# Fitting a minibinder to the helices of an ACB domain-containing protein

How can a binder cover nonpolar and aromatic side chains while accommodating the charged and polar groups among them? That is the problem posed by this largely helical site on an ACB domain-containing protein from Planctomycetota. Nothing here has been made or assayed: structures and binding effects alike are predictions.

Target sequence: MSTIESRAKFIQAAKKLMADWQQAQEEWRDDNCRQFDKKYMAPLESSIRSAALAMERMQTILESAQQDCADSTGS

Starting binder sequence: DDPKDIIKLISSIEIIIEEAAKNGKINPKLAEKALELIEEVFKNLAKALEKSSSKDEKSKEKAKEIIKKNKIELKTALSDFFEAISKQ

Modelled complex:
């Protein structure tokens, strides 16, 4: 599996987690849900977004290096 | 099985990232930051799962299920991502 495909899977799982959680909040509307979201789910979402950006940066750097090697090694 | 599996994943990611930094493919600061962010994800996942597993609240059972299910998908995608990097 490529870095592009696997990063897309990571983002897809993150989006599903957020969507499932938002749907659950529509059924769980008390203060306990709001506190759980604020304390645990929101920081989790933030850390996932940061990790996805780091994965993208690594992907971009490595793909640029591969392209340069393919172009310059032409021998 | 979850704590052991995550520790194994983090260790394998560390090896791959350190090798990429050694080979000049990524700078050491990006390598360090990426590890920190990945560890933070699993730290937050573990905390959310722990708090959703409180036996005091039946309404938290849905949160537990959501976290547990999607944790597996996130873990698998990270493993595949760094496996692909190691094959560069």
């Amino acid at each position: 599996m490529s870095t592009i495909e696997s990063r897309a899977k990571f983002i897809q799982a993150a989006k599903k987690l957020m969507a499932d959680w938002q749907q659950a909040q529509e059924e769980w509307r008390d203060d306990n849900c709001r506190q759980f979201d604020k304390k645990y789910m929101a920081p989790l979402e933030s850390s996932i977004r940061s990790a996805a950006l780091a994965m993208e940066r690594m992907q971009t750097i490595l793909e640029s290096a591969q392209q340069d090697c393919a172009d310059s090694t032409g021998s | 099985d979850d704590p052991k599996d995550i520790i194994k994943l983090i260790s394998s990611i560390e090896i791959i990232i350190e090798e990429a930094a050694k080979n000049g493919k990524i700078n050491p600061k990006l390598a360090e930051k990426a590890l920190e962010l990945i560890e933070e994800v699993f730290k937050n996942l573990a905390k959310a799962l722990e708090k959703s597993s409180s036996k005091d609240e039946k309404s938290k059972e849905k949160a537990k299920e959501i976290i547990k299910k999607n944790k597996i998908e996130l873990k698998t995608a990270l493993s595949d991502f760094f496996e692909a990097i190691s094959k560069q």

Each step mutates the current lead, initially this 88-residue minibinder. Mutations always belong to the binder.

## 1. L37E and K69S

Leu37 rests on target Ser50 and Ala51, while Lys69 sits near the like charge of target Lys16. The modelled interaction holds steady, so the lead stays. Glu37 keeps only Ser50, and Ser69 scarcely reaches Lys16. Lost packing may offset reduced repulsion.

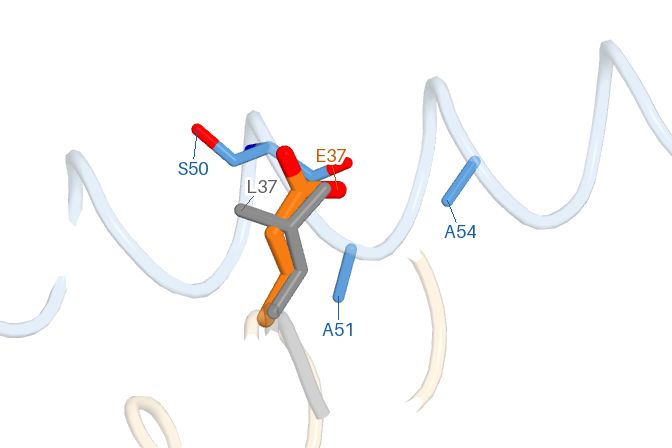
L37E, with the old side chain gray, the new one orange, and target Ser50, Ala51 and Ala54 blue. Each close-up shows one of several predicted models, with close polar atoms joined by dashes; the description keeps to bonds found in a majority of the models.

## 2. N44A and F82I

Asn44 hydrogen-bonds to the target's Ser47 and Pro43 backbone, and Phe82 touches target Met58. The modelled interaction gets weaker, and the pair is dropped. Neither replacement keeps a steady contact, and the binder shifts. Alanine cannot make those side-chain hydrogen bonds, which may contribute.

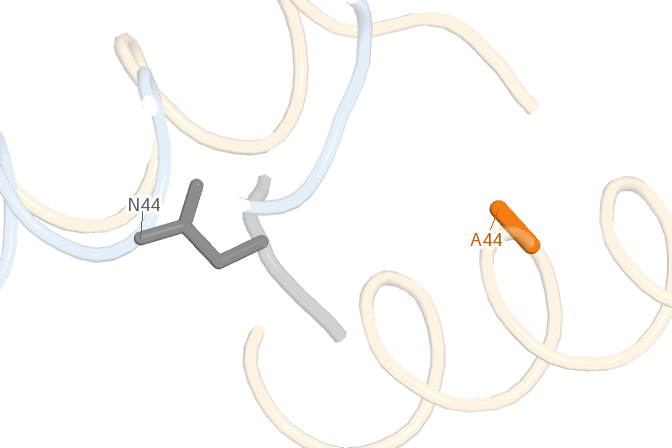
N44A, with the old binder overlaid on the new pose and no target residue near enough to draw.

## 3. K25Q, V41L and F82I

Lys25 grazes target Ile61 and Leu62, Val41 meets target Ser47 and Ile48, and Phe82 meets target Met58. These mutations weaken the modelled interaction and are discarded. The binder moves, Leu41 contacts target Leu44, and the other two lack steady partners. The longer leucine may fit the original arrangement poorly.

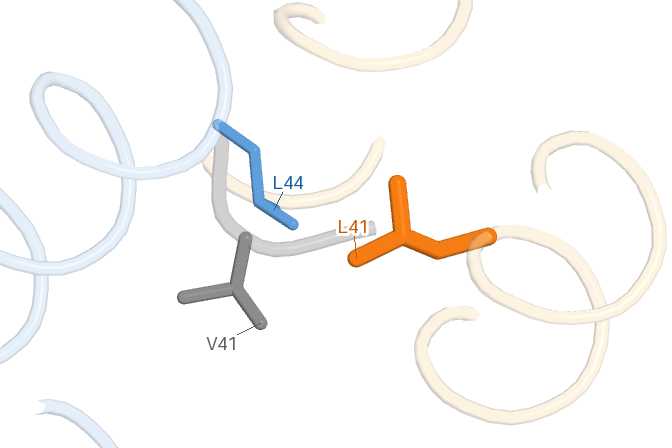
V41L beside target Leu44, with the old binder overlaid on the new pose.

## 4. K47F, K51Q and F82I

Both lysines, on helix 2, lie against target Tyr40, and Phe82 against target Met58. The modelled interaction gets far weaker, leaving the lead in place. No reliable pose emerges, so contacts cannot explain the loss.

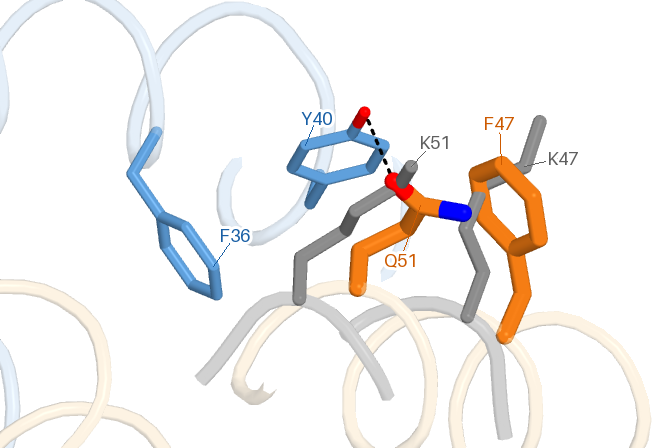
K51Q and K47F near target Phe36 and Tyr40.

## 5. K51I, L74I and L78Y

Lys51 touches target Tyr40. On helix 3, Leu74 covers target Phe10, Ala13 and Ala14, and Leu78 meets target Phe10 and Met55. A much weaker modelled interaction rules this set out. The binder cannot be placed confidently, but altered branching or a bulky phenol could disturb packing around Phe10.

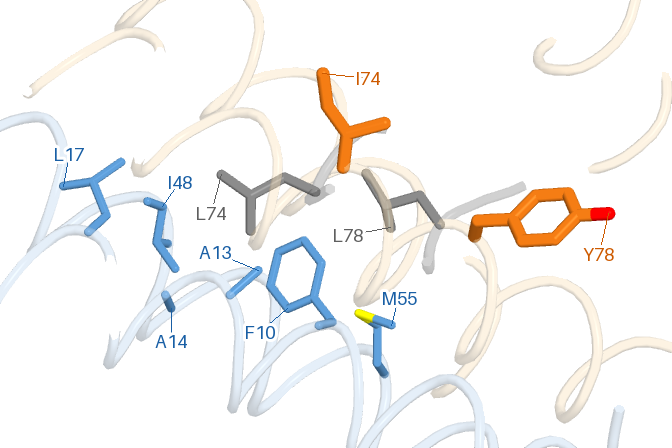
L74I and L78Y overlaid on the earlier pose, near target Phe10, Ala13, Ala14 and Met55.

## 6. K51L, L74E and F81Y

Lys51 and Leu74 contact the target's Tyr40 and Phe10 patch respectively, while Phe81 lies among target Thr3, Arg7, Met55 and Met58. The modelled interaction weakens sharply, and nothing is kept. The pose is uncertain, though burying glutamate against nonpolar residues is one plausible cost.

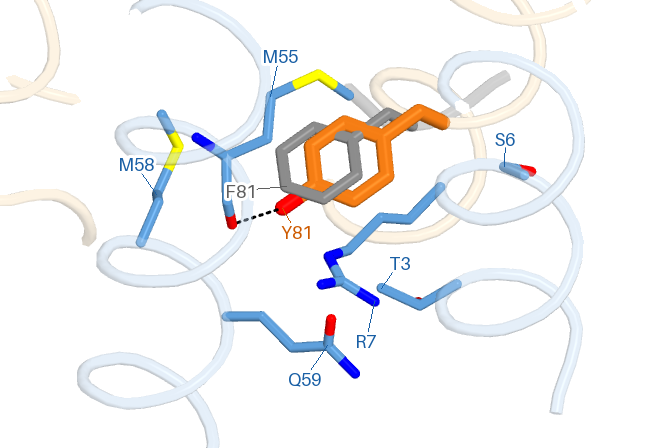
F81Y among target Thr3, Arg7, Met55 and Met58.

## 7. E57N and L74Y

Glu57 brushes target Asn32, and Leu74 covers target Phe10, Ala13 and Ala14. The lead stays, because the modelled interaction gets weaker. In a shifted pose, Asn57 has no steady partner, while Tyr74 keeps Phe10 and trades the alanines for target Ile48. Its ring may fit that patch less well.

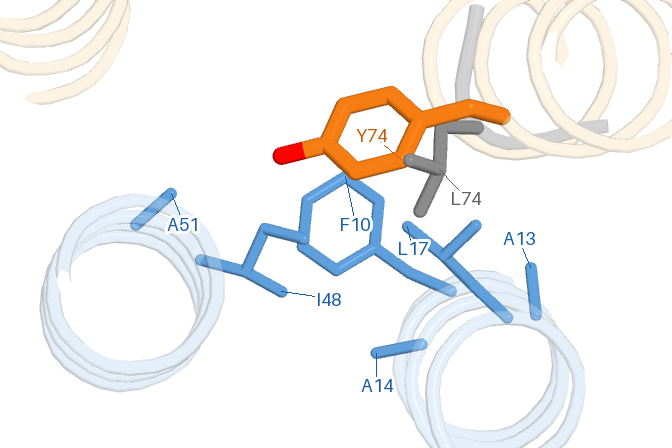
L74Y near target Phe10, Ala13, Ala14 and Ile48.

## 8. K51E, F82Y and A84G

Lys51 meets target Tyr40, Phe82 target Met58, and Ala84 target Ser2 and Thr3. Here the modelled interaction becomes far weaker, and the set is dropped. There is no dependable pose to interpret, although glycine may destabilize the end of helix 3.

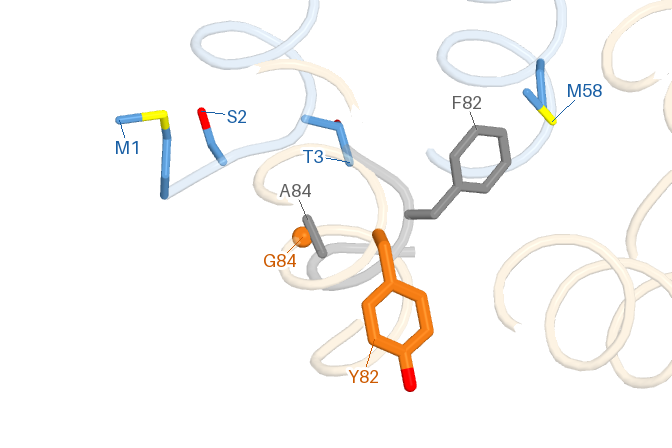
A84G and F82Y with target Met1, Ser2, Thr3 and Met58.

## 9. K25Y and I67F

Lys25, in a loop, grazes target Ile61 and Leu62, while Ile67 on helix 3 touches target Met41. The modelled interaction gets stronger, and this variant becomes the current lead.

Phe67 keeps Met41 and adds target Phe36, whereas Tyr25 has no steady contact. Aromatic packing is a likely contributor, although neither mutation is tested alone. The binder also shifts: its Pro3 and Ile6 reach target Tyr40 and its Ile10 reaches target Ser47, while its Leu30 and Ala34 leave target Met58. Similar shifts accompany earlier losses, so movement alone does not explain the gain.

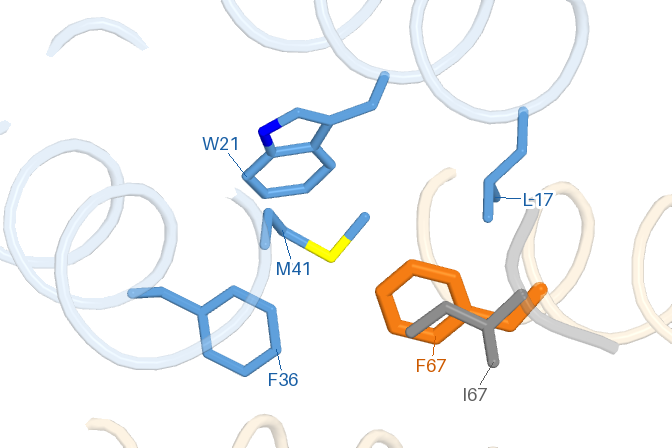
I67F among target Leu17, Trp21, Phe36 and Met41.

## 10. I17L, D80Y and Q88W

Ile17 contacts target Ala54, Met55 and Met58. Asp80 touches target Met1 and forms a salt bridge with target Lys9, and Gln88 skims target Leu62. The modelled interaction is essentially unchanged, so the lead stands. Leu17 loses Met58 and Tyr80 loses the salt bridge, perhaps cancelling the packing of Trp88 against target Leu62 and Gln66.

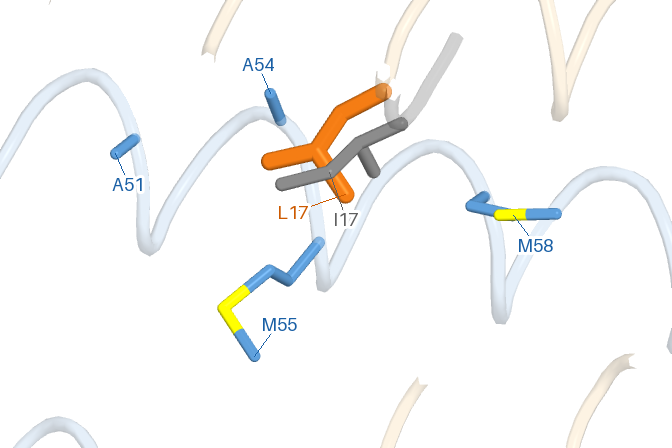
I17L beside target Ala51, Ala54, Met55 and Met58.

## 11. P3M, L9F and A20V

Pro3 rests on target Lys39 and Tyr40. On helix 1, Leu9 has no steady partner and Ala20 only just reaches target Met58. Together the mutations strengthen the modelled interaction, and all three enter the current lead.

Met3 lies against target Tyr40 and Pro43, Phe9 reaches target Ala51, and Val20 meets target Leu62. Binder Asp2 gains a hydrogen bond to Tyr40, while binder Glu14 loses one to the Ala51 backbone. Larger nonpolar side chains plausibly fill gaps along this edge, though their contributions cannot be separated.

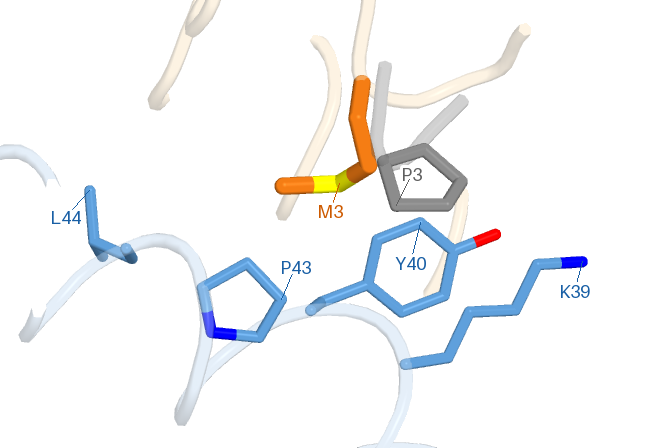
P3M near target Lys39, Tyr40, Pro43 and Leu44.

## 12. I10K, I13K and L74M

Ile10 touches target Ser47, Ile13 grazes target Ala54 and Met58, and Leu74 covers the target's Phe10 patch. The modelled interaction gets much weaker, and all are rejected. Lys10 meets target Ser50, Lys13 meets target Ala51 and Ala54, and Met74 keeps the patch while adding target Ile48. Placing charge against alanines may cost more than the added contacts return.

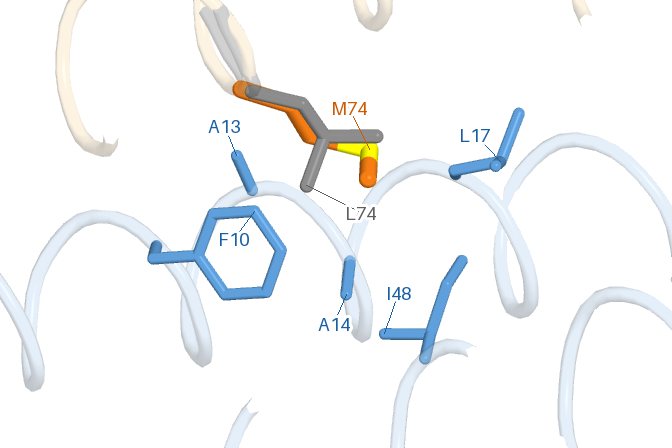
L74M among target Phe10, Ala13, Ala14 and Ile48.

## 13. L30D and S59L

Leu30 now lacks a steady target contact, while Ser59 touches target Trp28. With the modelled interaction about level, neither mutation is kept. Asp30 remains unengaged and Leu59 adds target Glu27, but binder Ser54 loses its hydrogen bond to target Asp30, possibly an even trade.

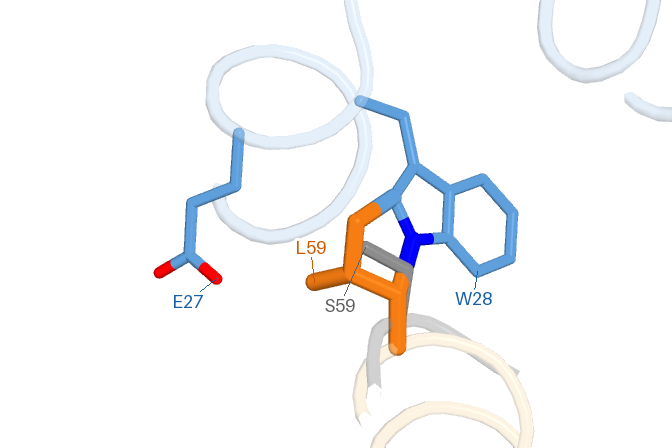
S59L beside target Glu27 and Trp28.

## 14. L45V, S53T and L74Q

Leu45 contacts target Tyr40 and Met41, Ser53 hydrogen-bonds to target Asn32, and Leu74 covers the target's Phe10 patch. The result is a far weaker modelled interaction, so the lead stays. The new pose is unreliable, but a shorter side chain at 45 or a polar amide at 74 could undermine nonpolar packing.

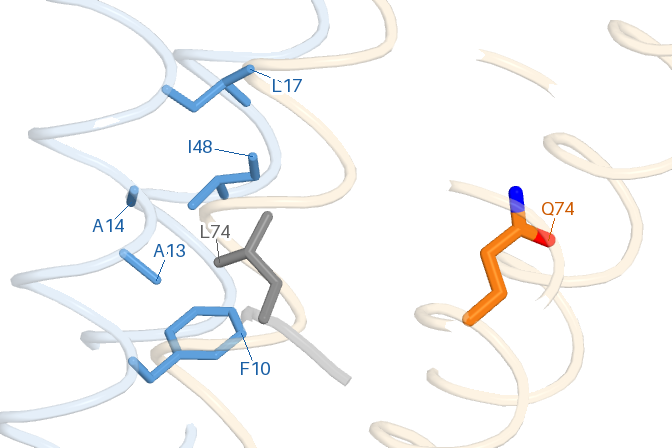
L74Q overlaid on the earlier pose, near target Phe10, Ala13 and Ala14.

## 15. I10V and Q88H

Ile10 meets target Ser47, and Gln88 lightly brushes target Thr3, Leu62 and Gln66. The modelled interaction hardly moves, and the lead is retained. Val10 keeps Ser47, while His88 settles against Leu62 and hydrogen-bonds to Gln66. Binder Phe42 loses target Leu44, which may offset those gains.

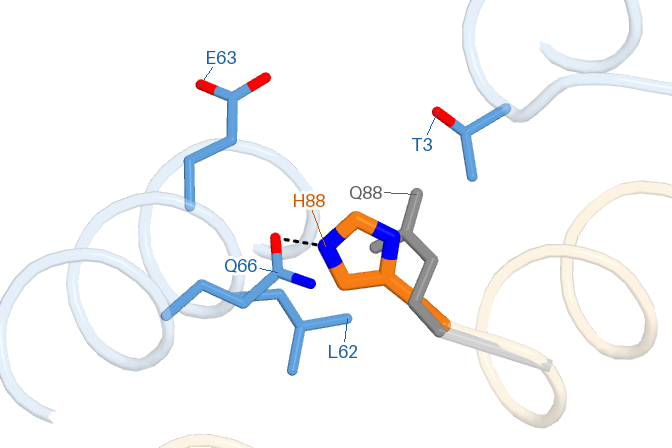
Q88H with target Thr3, Leu62, Glu63 and Gln66.

## 16. I16V, A77M and I85A

Ile16 touches target Met58, Ala77 target Lys9 and Phe10, and Ile85 target Thr3 and Leu62. The modelled interaction stays much the same, so none is adopted. Val16 and Met77 keep their partners, while Ala85 nearly loses contact. New packing of binder Val20 and Ile26 against Met58 may compensate.

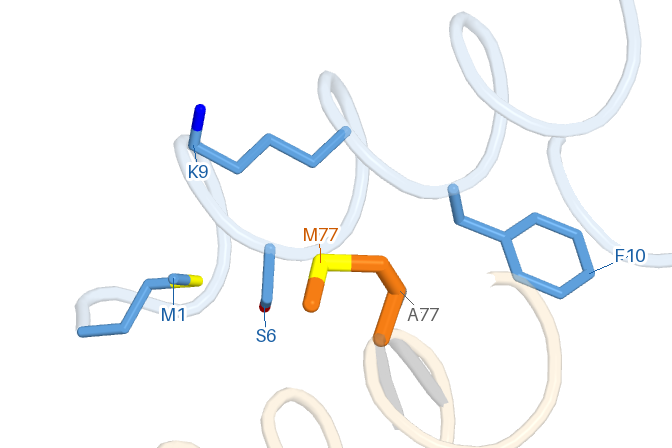
A77M near target Met1, Ser6, Lys9 and Phe10.

## 17. A21P and N70A

Ala21 touches target Ile61, and Asn70 hydrogen-bonds to the target's Asp20 and Leu17 backbone. No clear change in the modelled interaction follows, and the lead stands. Pro21 keeps Ile61, and Ala70 still touches Leu17, now joined by binder Phe67. The lost hydrogen bonds may have done little more than repay the cost of displacing water.

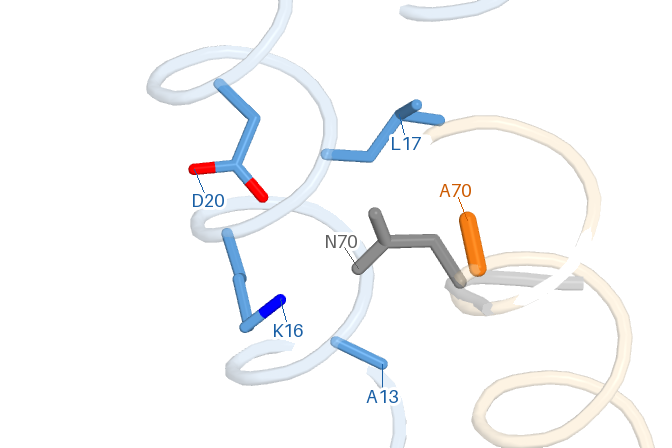
N70A beside target Ala13, Lys16, Leu17 and Asp20.

## The resulting design

The best design comes from step 11. It carries P3M, L9F, A20V, K25Y and I67F, with a confidently predicted interface and a stronger modelled interaction than the start.

Final binder sequence: DDMKDIIKFISSIEIIIEEVAKNGYINPKLAEKALELIEEVFKNLAKALEKSSSKDEKSKEKAKEIFKKNKIELKTALSDFFEAISKQ

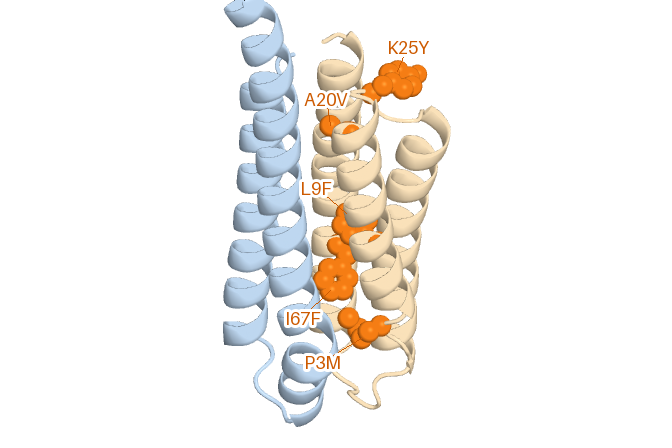
The final complex, with the target pale blue, the binder pale orange, and side chains that differ from the start as orange spheres.

## What this target wants from a binder

The predictions favor an extended nonpolar face. On binder helix 3, aromatic Phe67 meets target Trp21, Phe36 and Met41, aliphatic Leu74 and Leu78 cover target Phe10, and Phe81 reaches target Met55 and Met58. Binder Met3, Phe9 and Val20, favored as a group, add hydrophobic contacts along the target stretch from Tyr40 to Leu62, with binder Leu45 also resting on Tyr40.

They also favor retaining binder Leu74, Lys51 and Phe82: every variant replacing one fares worse, although always alongside other mutations. Avoid charge against nonpolar patches, notably at binder positions 13 and 74. Positions 59, 70, 77 and 88 appear more tolerant, and the variants adding contacts at 59 or 88 bring no predicted gain in binding.